The target is arsenate reductase from Actinomycetes: MTSQHAPNCCPAPAVADEGRCRDAASIFAALSDVTRLQVALFIYRCSPNPVCACSFPEVFNISRSTISHHLTKLVNAGILGREQQGKWAYYSIASEFDTQFLDVVAKHVPQQTTRRKEAAVTKILFACRQNAGRSQMAAAIAQELATSDVTIMSAGTEPAEEVHPEVRDALAEIGLEPFAQPEKLDPAKVKMADWVITMGCGESCPIFPGTHYEDWEVADPSGGPTEVVREIRDDITKRVKELLSRIS

The starting binder is a nanobody: QVQLVESGGGLVQPGGSLRLSCAASGFTFSDYFMTWVRQAPGKGPEWIATILKDGKTIYDDSTKGRFTISRDNAKNTLYLQMTSLKPEDTALYYCAKNPKNSYSDDWDFYDYRGPGTQVTVSS

The predicted pose of the binder on its target:
């Protein structure tokens, strides 16, 4: 090296280790797809809560086979860990993965949930354990009382097969029907919501930046006498009215 | 009367560490989520992290991995362990009490905040 011909020329530093360069290059290659990067960042931002891939086709608007392809590439690169729990596959950032690779990307690609301009409609998720009592009552009442700029969702951490008969009856007394069939709560649905309201299942509900979270201490109406179920319904009605007044 | 008093701020070099504390009184500390927020000179306030009653934590992306929120319910004290500090972390750091069983990253959500402790990161 002749410094006479190249002022400010870099000294001859040691060449980086080929094996470590190969490992890093494989990580960047795995993240070099737009959709796959979105999936990786979504799971990264849900940490430490593992994410069920069951709702990913809806979240990312792609086929189940395409999601499976992306997840497989991320697992093979050592970025994600996969855990089978029954028929459900859960994904998280692999315990041995250096999250600094994703820290940098996440800072460059901020989460869009703070952009209220595109989301003129406020999304409220009501959740309880079975999605057959409290969350059904809250969702039905909120749907009746909400303006057109509010979208209501409901879910359960351990959904029942159907809405409890006593809950259906209590709603009918005020002219309402159950909001929907019981559905499983998952992190993707929670992340979509602007407001997340839990009733007796807060320990099982992940919480994300960019959402408003409240846990309502509301008794479980399951199997209760009619008067108790009515008291619970009326308590929920009061809380829903208060919530909607704050959102407007 | 809710009182929150932050301490542990000071001057630190880039790459350094600090541990902030917040002494809480006037409410049942263990019943509430607790939050750290900060405000740099000439900037709007920024939510940093929230810790729930059960110890579950939520972090802003910019400080995730560098800052750790924790609580000691026996001492009614909230903590923020900060590492790998950068000049952009220079701010007044506030301890805030969440409304019961509630979380938001919106500054206006927090009606009880302490006077703050100054953290300055400069060489």
């Amino acid at each position: 090296m002749t410094s006479q011909h190249a002022p400010n020329c870099c000294p001859a530093p040691a060449v980086a280790d080929e094996g470590r360069c190969r490992d890093a290059a494989s990580i960047f290659a795995a993240l070099s797809d737009v959709t796959r990067l979105q999936v990786a960042l979504f799971i990264y931002r849900c940490s430490p809560n593992p994410v069920c891939a069951c709702s990913f086709p809806e979240v990312f608007n792609i086929s189940r086979s395409t999601i499976s392809h992306h997840l497989t590439k991320l697992v093979n690169a050592g970025i994600l860990g996969r855990e089978q729990q029954g028929k459900w596959a859960y994904y998280s950032i692999a315990s041995e993965f250096d999250t600094q690779f994703l820290d940098v990307v996440a800072k460059h690609v901020p989460q869009q949930t703070t952009r209220r301009k595109e989301a003129a409609v406020t999304k409220i998720l009501f959740a309880c354990r079975q999605n057959a009592g409290r969350s059904q009552m809250a969702a039905a009442i909120a749907q009746e009382l909400a303006t057109s700029d509010v979208t209501i969702m409901s879910a359960g951490t351990e959904p029942a097969e159907e809405v409890h008969p006593e809950v259906r009856d209590a709603l009918a007394e005020i002219g309402l029907e159950p909001f929907a069939q019981p559905e499983k709560l998952d992190p993707a649905k929670v992340k979509m919501a602007d407001w997340v309201i839990t009733m007796g299942c807060g320990e099982s509900c992940p919480i994300f930046p960019g959402t408003h979270y409240e846990d309502w201490e509301v008794a479980d109406p399951s199997g209760g006498p009619t008067e108790v179920v009515r008291e619970i319904r009326d308590d929920i009605t009061k809380r829903v009215k208060e919530l909607l007044s704050r959102i407007s | 009367q809710v009182q929150l008093v932050e301490s542990g701020g000071g001057l630190v070099q880039p790459g350094g560490s600090l541990r902030l504390s917040c002494a809480a009184s006037g409410f049942t500390f263990s019943d509430y989520f607790m939050t750290w927020v900060r405000q740099a000179p000439g900037k709007g306030p920024e939510w940093i992290a929230t810790i729930l009653k059960d110890g579950k934590t939520i972090y802003d992306d910019s400080t995730k991995g560098r800052f750790t929120i924790s609580r000691d319910n026996a001492k009614n004290t909230l903590y923020l362990q900060m590492t790998s500090l950068k000049p952009e972390d220079t701010a007044l750091y506030y301890c805030a009490k969440n409304p019961k069983n509630s979380y938001s990253d919106d500054w206006d959500f927090y009606d009880y905040r302490g006077p703050g402790t100054q953290v300055t990161v400069s060489s």

Residues are numbered sequentially along each chain, without an antibody numbering scheme. All structures and outcomes here are computed, and none has been checked by experiment.

The site lies mainly between target Gly202 and Glu217. It runs from a helical segment (Gly202, Glu203) through a largely nonpolar loop (Cys205 to Thr211) into a strand (His212 to Asp215).

The nanobody's CDR2 meets the loop: Leu52 and Ile58 rest on target Ile207, and Lys56 hydrogen-bonds to the nearby backbone. Ile58 and framework Trp47 cover target Pro209. In CDR3, Asn101 and Tyr103 pair backbone to backbone with target Asp215 and Tyr213, respectively. Phe33 of CDR1 also lies against Tyr213, and framework Asp61 forms a salt bridge with target Arg45. Each variant is compared with the working design, the best one so far.

The first variant changes Tyr59 to Asn in CDR2, and computed binding stays about the same. Either side chain only grazes target Pro209, so the ring probably contributes little there. Binder Lys56 loses its hydrogen bond to the backbone of target Cys205 without evident cost. The starting sequence remains the working design.

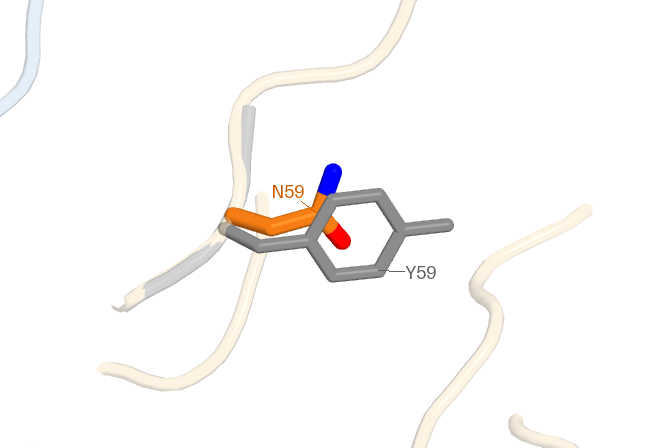
Tyr59 to Asn, with the old binder overlaid on the new pose and no target residue near enough to draw; close-ups show old side chains in gray, new ones in orange and target residues in blue. These views use one predicted model apiece and draw its polar contacts as dashes; the text goes by what most predictions agree on, which may be fewer bonds.

Changing Asp54 to Thr in CDR2 and Tyr103 to Phe in CDR3 gives a large predicted gain. Position 54 has only marginal contact with target Glu203, before and after. Phe103 keeps the backbone bond to target Tyr213 and the packing against Ile207 and Tyr213, but exchanges Thr211 for Pro209. Binder Lys56 loses its bond to the Glu203 backbone.

A ring without a hydroxyl plausibly suits this nonpolar patch better, although the paired changes prevent crediting either alone. Both enter the working design.

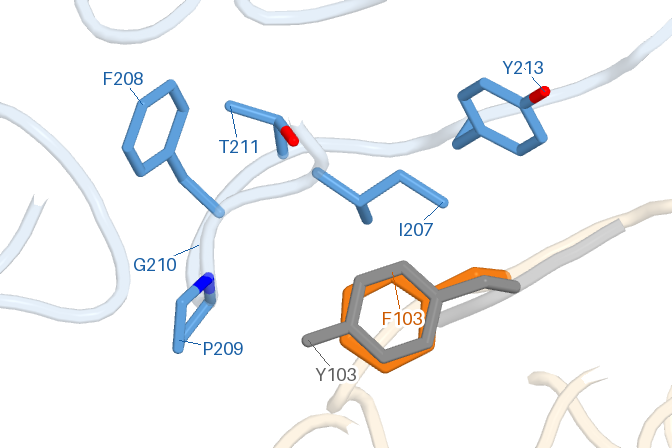
Tyr103 to Phe, among target Ile207, Phe208, Pro209, Gly210, Thr211 and Tyr213.

Next, Ile58 to Arg in CDR2 is strongly disfavored by the calculation. Isoleucine lies against target Ile207 and Pro209, whereas the arginine variant has no reliable pose from which to read contacts. A long, charged side chain is probably a poor partner for these hydrocarbon surfaces. Ile58 stays.

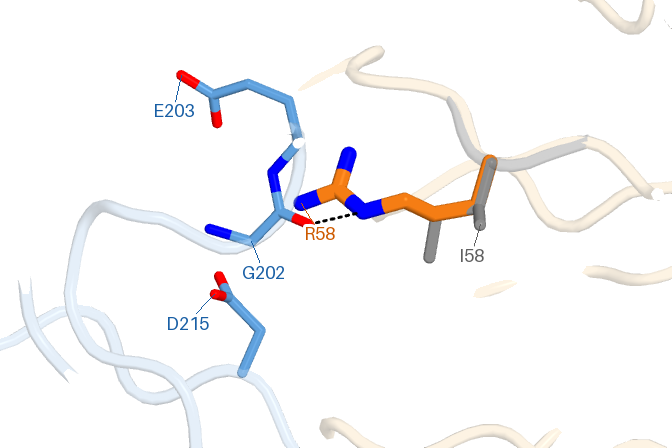
Ile58 to Arg, with the old binder overlaid on the new pose and target Gly202, Glu203 and Asp215 drawn.

With Lys56 to Arg, also in CDR2, predicted affinity increases. In the working design, lysine only brushes target Glu203, Cys205 and Pro206. Arginine hydrogen-bonds to the backbone of Gly202, Glu203 and Cys205. Since the charge is unchanged, the likely advantage is geometry: the flat guanidinium group can donate to several carbonyl oxygens at once. Arg56 is carried forward.

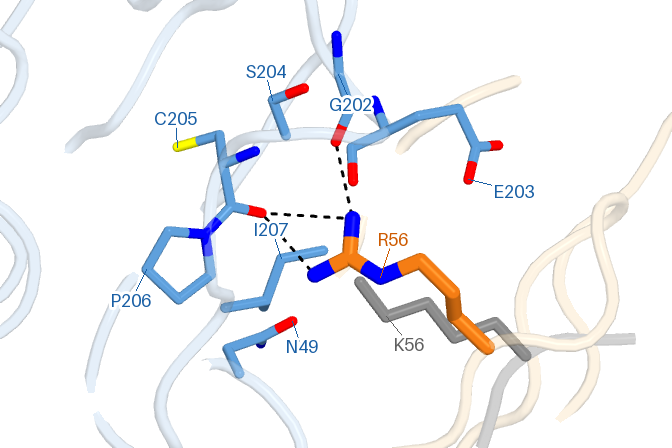
Lys56 to Arg, beside target Asn49 and the stretch from Gly202 to Ile207.

The pairing of Phe33 to Tyr in CDR1 with Asp105 to Ala in CDR3 is predicted to be harmless, with no clear gain. Position 33 gives up packing on target Tyr213 for a light touch on Asp215. Position 105 trades a hydrogen bond to the backbone of target Gly210 for contact with Pro209, and binder Arg56 gains packing against Ile207. The changes may each matter little, or they may cancel. Neither is kept from this variant.

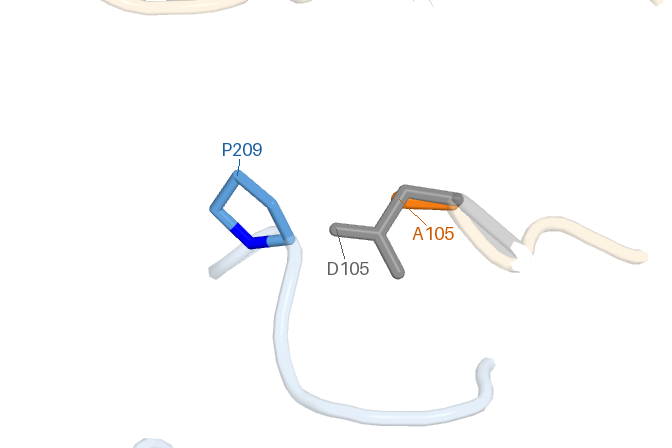
Asp105 to Ala near target Pro209, with the old binder overlaid on the new pose.

When Asn101 to Gly is combined with Ser104 to Arg in CDR3, computed binding goes down sharply. Asn101 ordinarily pairs with and packs against target Asp215 and hydrogen-bonds to Glu217, while Ser104 sits against His212. The variant cannot be placed with confidence. Glycine may loosen the backbone pairing, or arginine may be too bulky beside the histidine. Both changes are dropped.

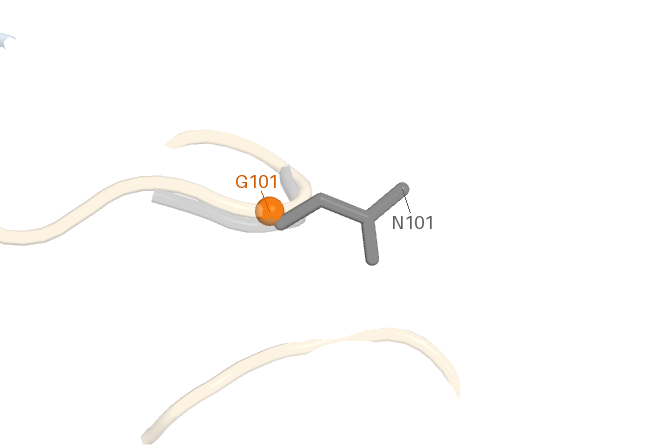
Asn101 to Gly, with the old binder overlaid on the new pose and no target residue within drawing range.

Another variant joins Arg56 to Phe in CDR2 with Ser102 to Tyr in CDR3, at a large predicted loss. No dependable pose emerges. A phenyl ring cannot supply arginine's hydrogen bonds to the target backbone, which is one likely cost. Ser102 only skims target Tyr213 and Glu214, but that does not guarantee room for tyrosine. The working design is unchanged.

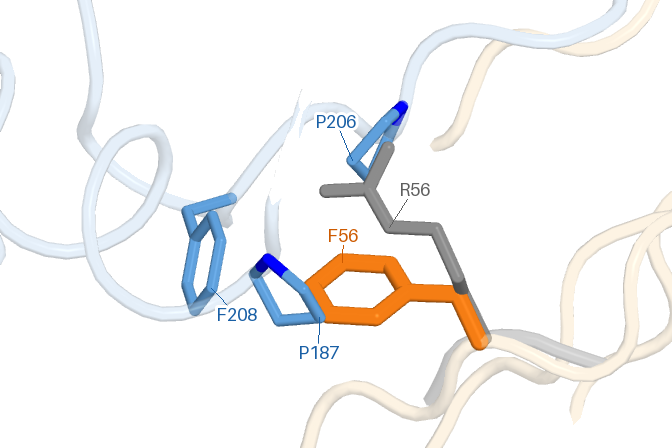
Arg56 to Phe, with the old binder overlaid on the new pose and target Pro187, Pro206 and Phe208 drawn.

On its own, Asn101 to Lys is predicted to be very harmful. Asparagine's partners, target Asp215 and Glu217, are both acidic, so a positive charge might seem attractive, yet the lysine variant has no trustworthy placement. The short amide probably fits the edge of the strand in a way that charge attraction cannot replace. Asn101 is retained.

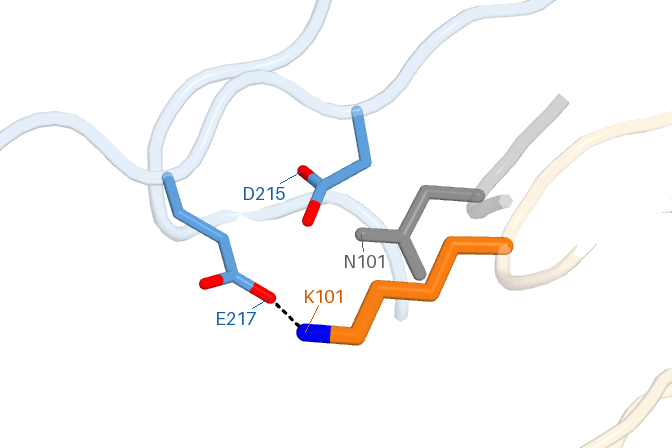
Asn101 to Lys, with target Asp215 and Glu217.

Combining Phe33 to Tyr in CDR1 with Thr54 to Asp in CDR2 is favored by the calculation. Tyr33 rests on target Tyr213, as phenylalanine does. Thr54, which in the current working design packs against and hydrogen-bonds to target Glu203, gives way to an aspartate that hardly reaches it. These contacts do not explain the gain, and neither change is tested alone. Both are adopted, returning position 54 to its starting residue.

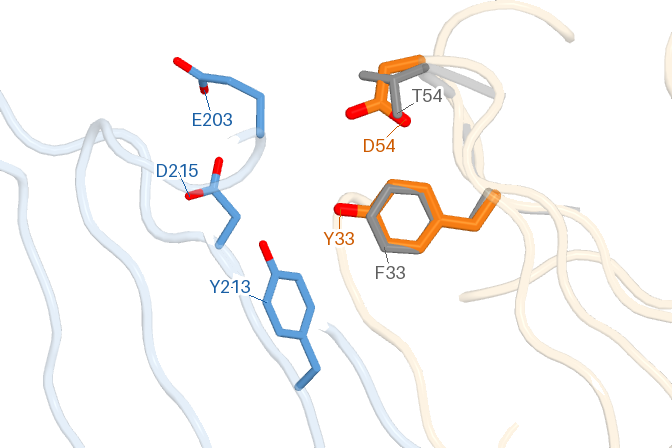
Phe33 to Tyr and Thr54 to Asp, with target Glu203, Tyr213 and Asp215.

After Tyr33 to Phe in CDR1 and Ser102 to Asp in CDR3, predicted affinity decreases steeply. The new pose is too uncertain to interpret. Phe33 packs against target Tyr213 in earlier working designs, so suspicion falls on Asp102, which would bring a negative charge near target Glu214. This remains an inference, and both changes are set aside.

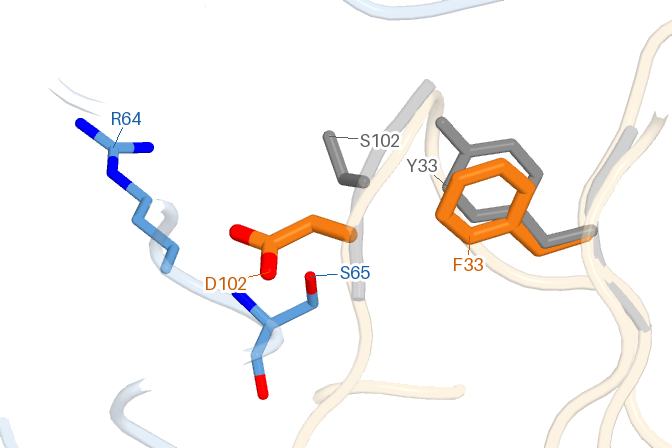
Ser102 to Asp and Tyr33 to Phe, with the old binder overlaid on the new pose and target Arg64 and Ser65 drawn.

Within CDR3, Asn101 to Arg plus Ser104 to Gln brings a large predicted loss. The original residues engage target Asp215, Glu217 and His212, while the variant finds no convincing pose. Arginine may misfit at 101 as lysine appears to, although glutamine could share the blame. Neither is kept.

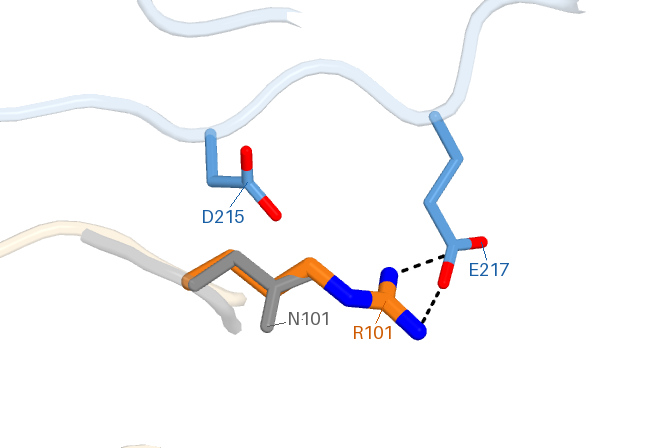
Asn101 to Arg, with target Asp215 and Glu217.

For Arg56 to Ile in CDR2 with Ser102 to Lys in CDR3, computed binding goes far down. Ile56 merely grazes target Glu203, and arginine's bonds to the backbone are gone. Lys102 packs against target Glu214 and forms a salt bridge with it, but also approaches the like charge of target Arg246.

Elsewhere, binder Asp54 comes near the similarly negative Glu203, and target Pro209 loses contact with binder Phe103 while gaining it with Asp105. The new salt bridge apparently cannot offset the lost bonds and added repulsion, so the working design stands.

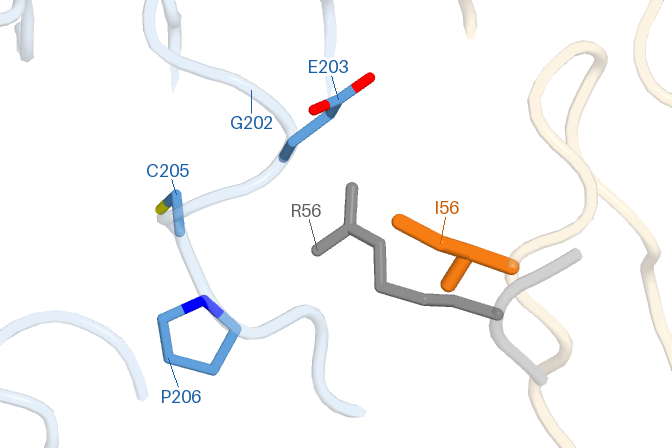
Arg56 to Ile, beside target Gly202, Glu203, Cys205 and Pro206.

Two CDR2 changes, Arg56 to Leu and Ile58 to Leu, are together heavily disfavored by the calculation. The variant yields no reliable pose. Leucine's side chain at 56 cannot hydrogen-bond to the target backbone, and at 58 its different branching may fit target Ile207 and Pro209 less well. The costs cannot be separated, and both changes are discarded.

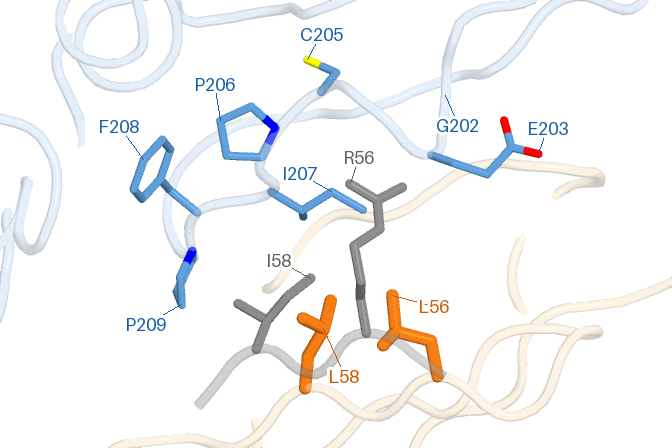
Arg56 to Leu and Ile58 to Leu, with target Gly202, Glu203 and Cys205 through Pro209.

With Ser104 to Gln and Asp105 to Gln in CDR3, predicted affinity decreases. Gln104 still packs against and hydrogen-bonds to target His212. Gln105 preserves the bond to the Gly210 backbone and adds contact with Pro209. The contacts therefore do not account for the loss, which might come from ordering longer side chains or removing a negative charge. Ser104 and Asp105 stay.

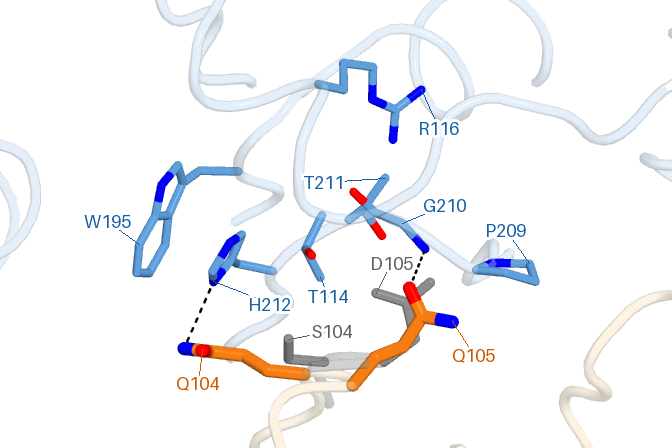
Ser104 to Gln and Asp105 to Gln, with target Thr114, Arg116, Trp195 and Pro209 through His212.

The single change Phe103 to Ile in CDR3 is predicted to be severely harmful. Phenylalanine spans target Ile207, Pro209 and Tyr213 while its backbone pairs with Tyr213, and the isoleucine variant cannot be positioned reliably. Nonpolar character alone seems insufficient: the patch probably needs the reach and flat face of a ring, which tyrosine also has. Phe103 remains.

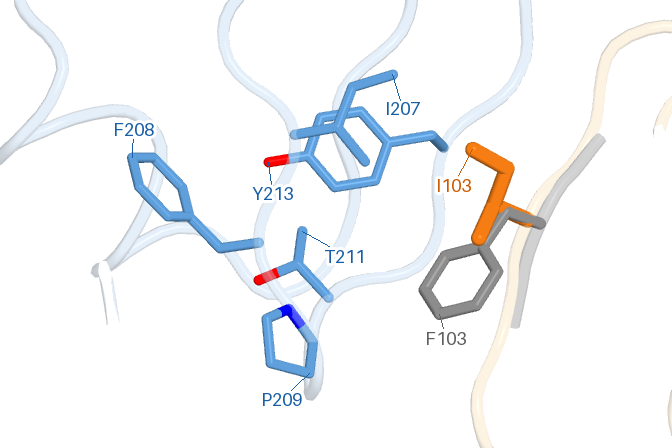
Phe103 to Ile, among target Ile207, Phe208, Pro209, Thr211 and Tyr213.

Changing Asp105 to Leu in CDR3 produces a large predicted loss. Leucine contacts target Pro209 but forfeits the bond to the Gly210 backbone, and binder Arg56 loses its bond to the Glu203 backbone. Alanine makes the same local trade without a net loss, albeit alongside another change, so leucine's bulk may matter more than the missing Gly210 bond. Asp105 is kept.

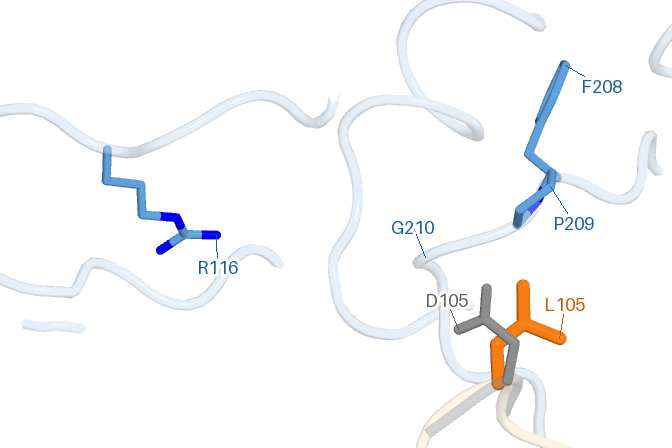
Asp105 to Leu, with target Arg116, Phe208, Pro209 and Gly210.

The best design of the series is the last working design: QVQLVESGGGLVQPGGSLRLSCAASGFTFSDYYMTWVRQAPGKGPEWIATILKDGRTIYDDSTKGRFTISRDNAKNTLYLQMTSLKPEDTALYYCAKNPKNSFSDDWDFYDYRGPGTQVTVSS

It differs from the start by Phe33 to Tyr, Lys56 to Arg and Tyr103 to Phe. Its computed binding is far better than that of the start, and its modelled interface is moderately confident.

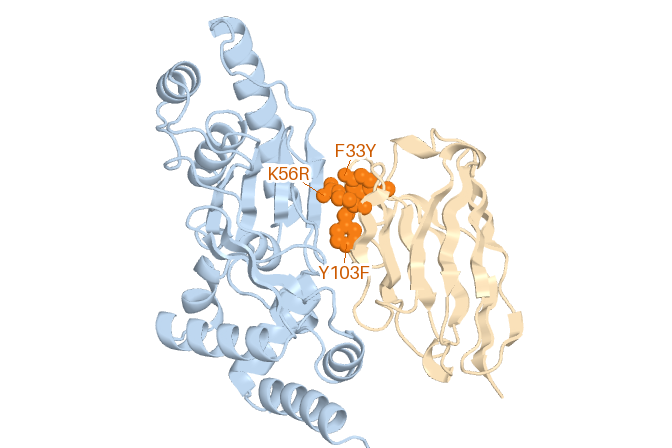
The whole final complex, with the target in pale blue, the binder in pale orange and side chains that differ from the start as orange spheres.

Against this target, the predictions favor a binder that covers the nonpolar loop and hydrogen-bonds to the backbone on both sides of it. Over target Ile207 and Pro209, they favor isoleucine at binder position 58 and an aromatic ring at 103, with phenylalanine in the best design. On the helical side they favor arginine at 56 as a hydrogen-bond donor, and along the strand the short amide of Asn101. An aromatic residue at 33 lies against target Tyr213. Binder Trp47, Leu52 and Asp61 also make contacts, but their importance is untested.

Serine at 102 and 104 is the safest choice, though that evidence comes only from paired changes, and position 105 appears to prefer a short side chain. The predictions argue against arginine at 58, an aliphatic replacement for the ring at 103, bulk at 105 and, again from paired changes, nonpolar residues at 56. They also disfavor long, positive side chains at 101, even though the target surface facing it is acidic.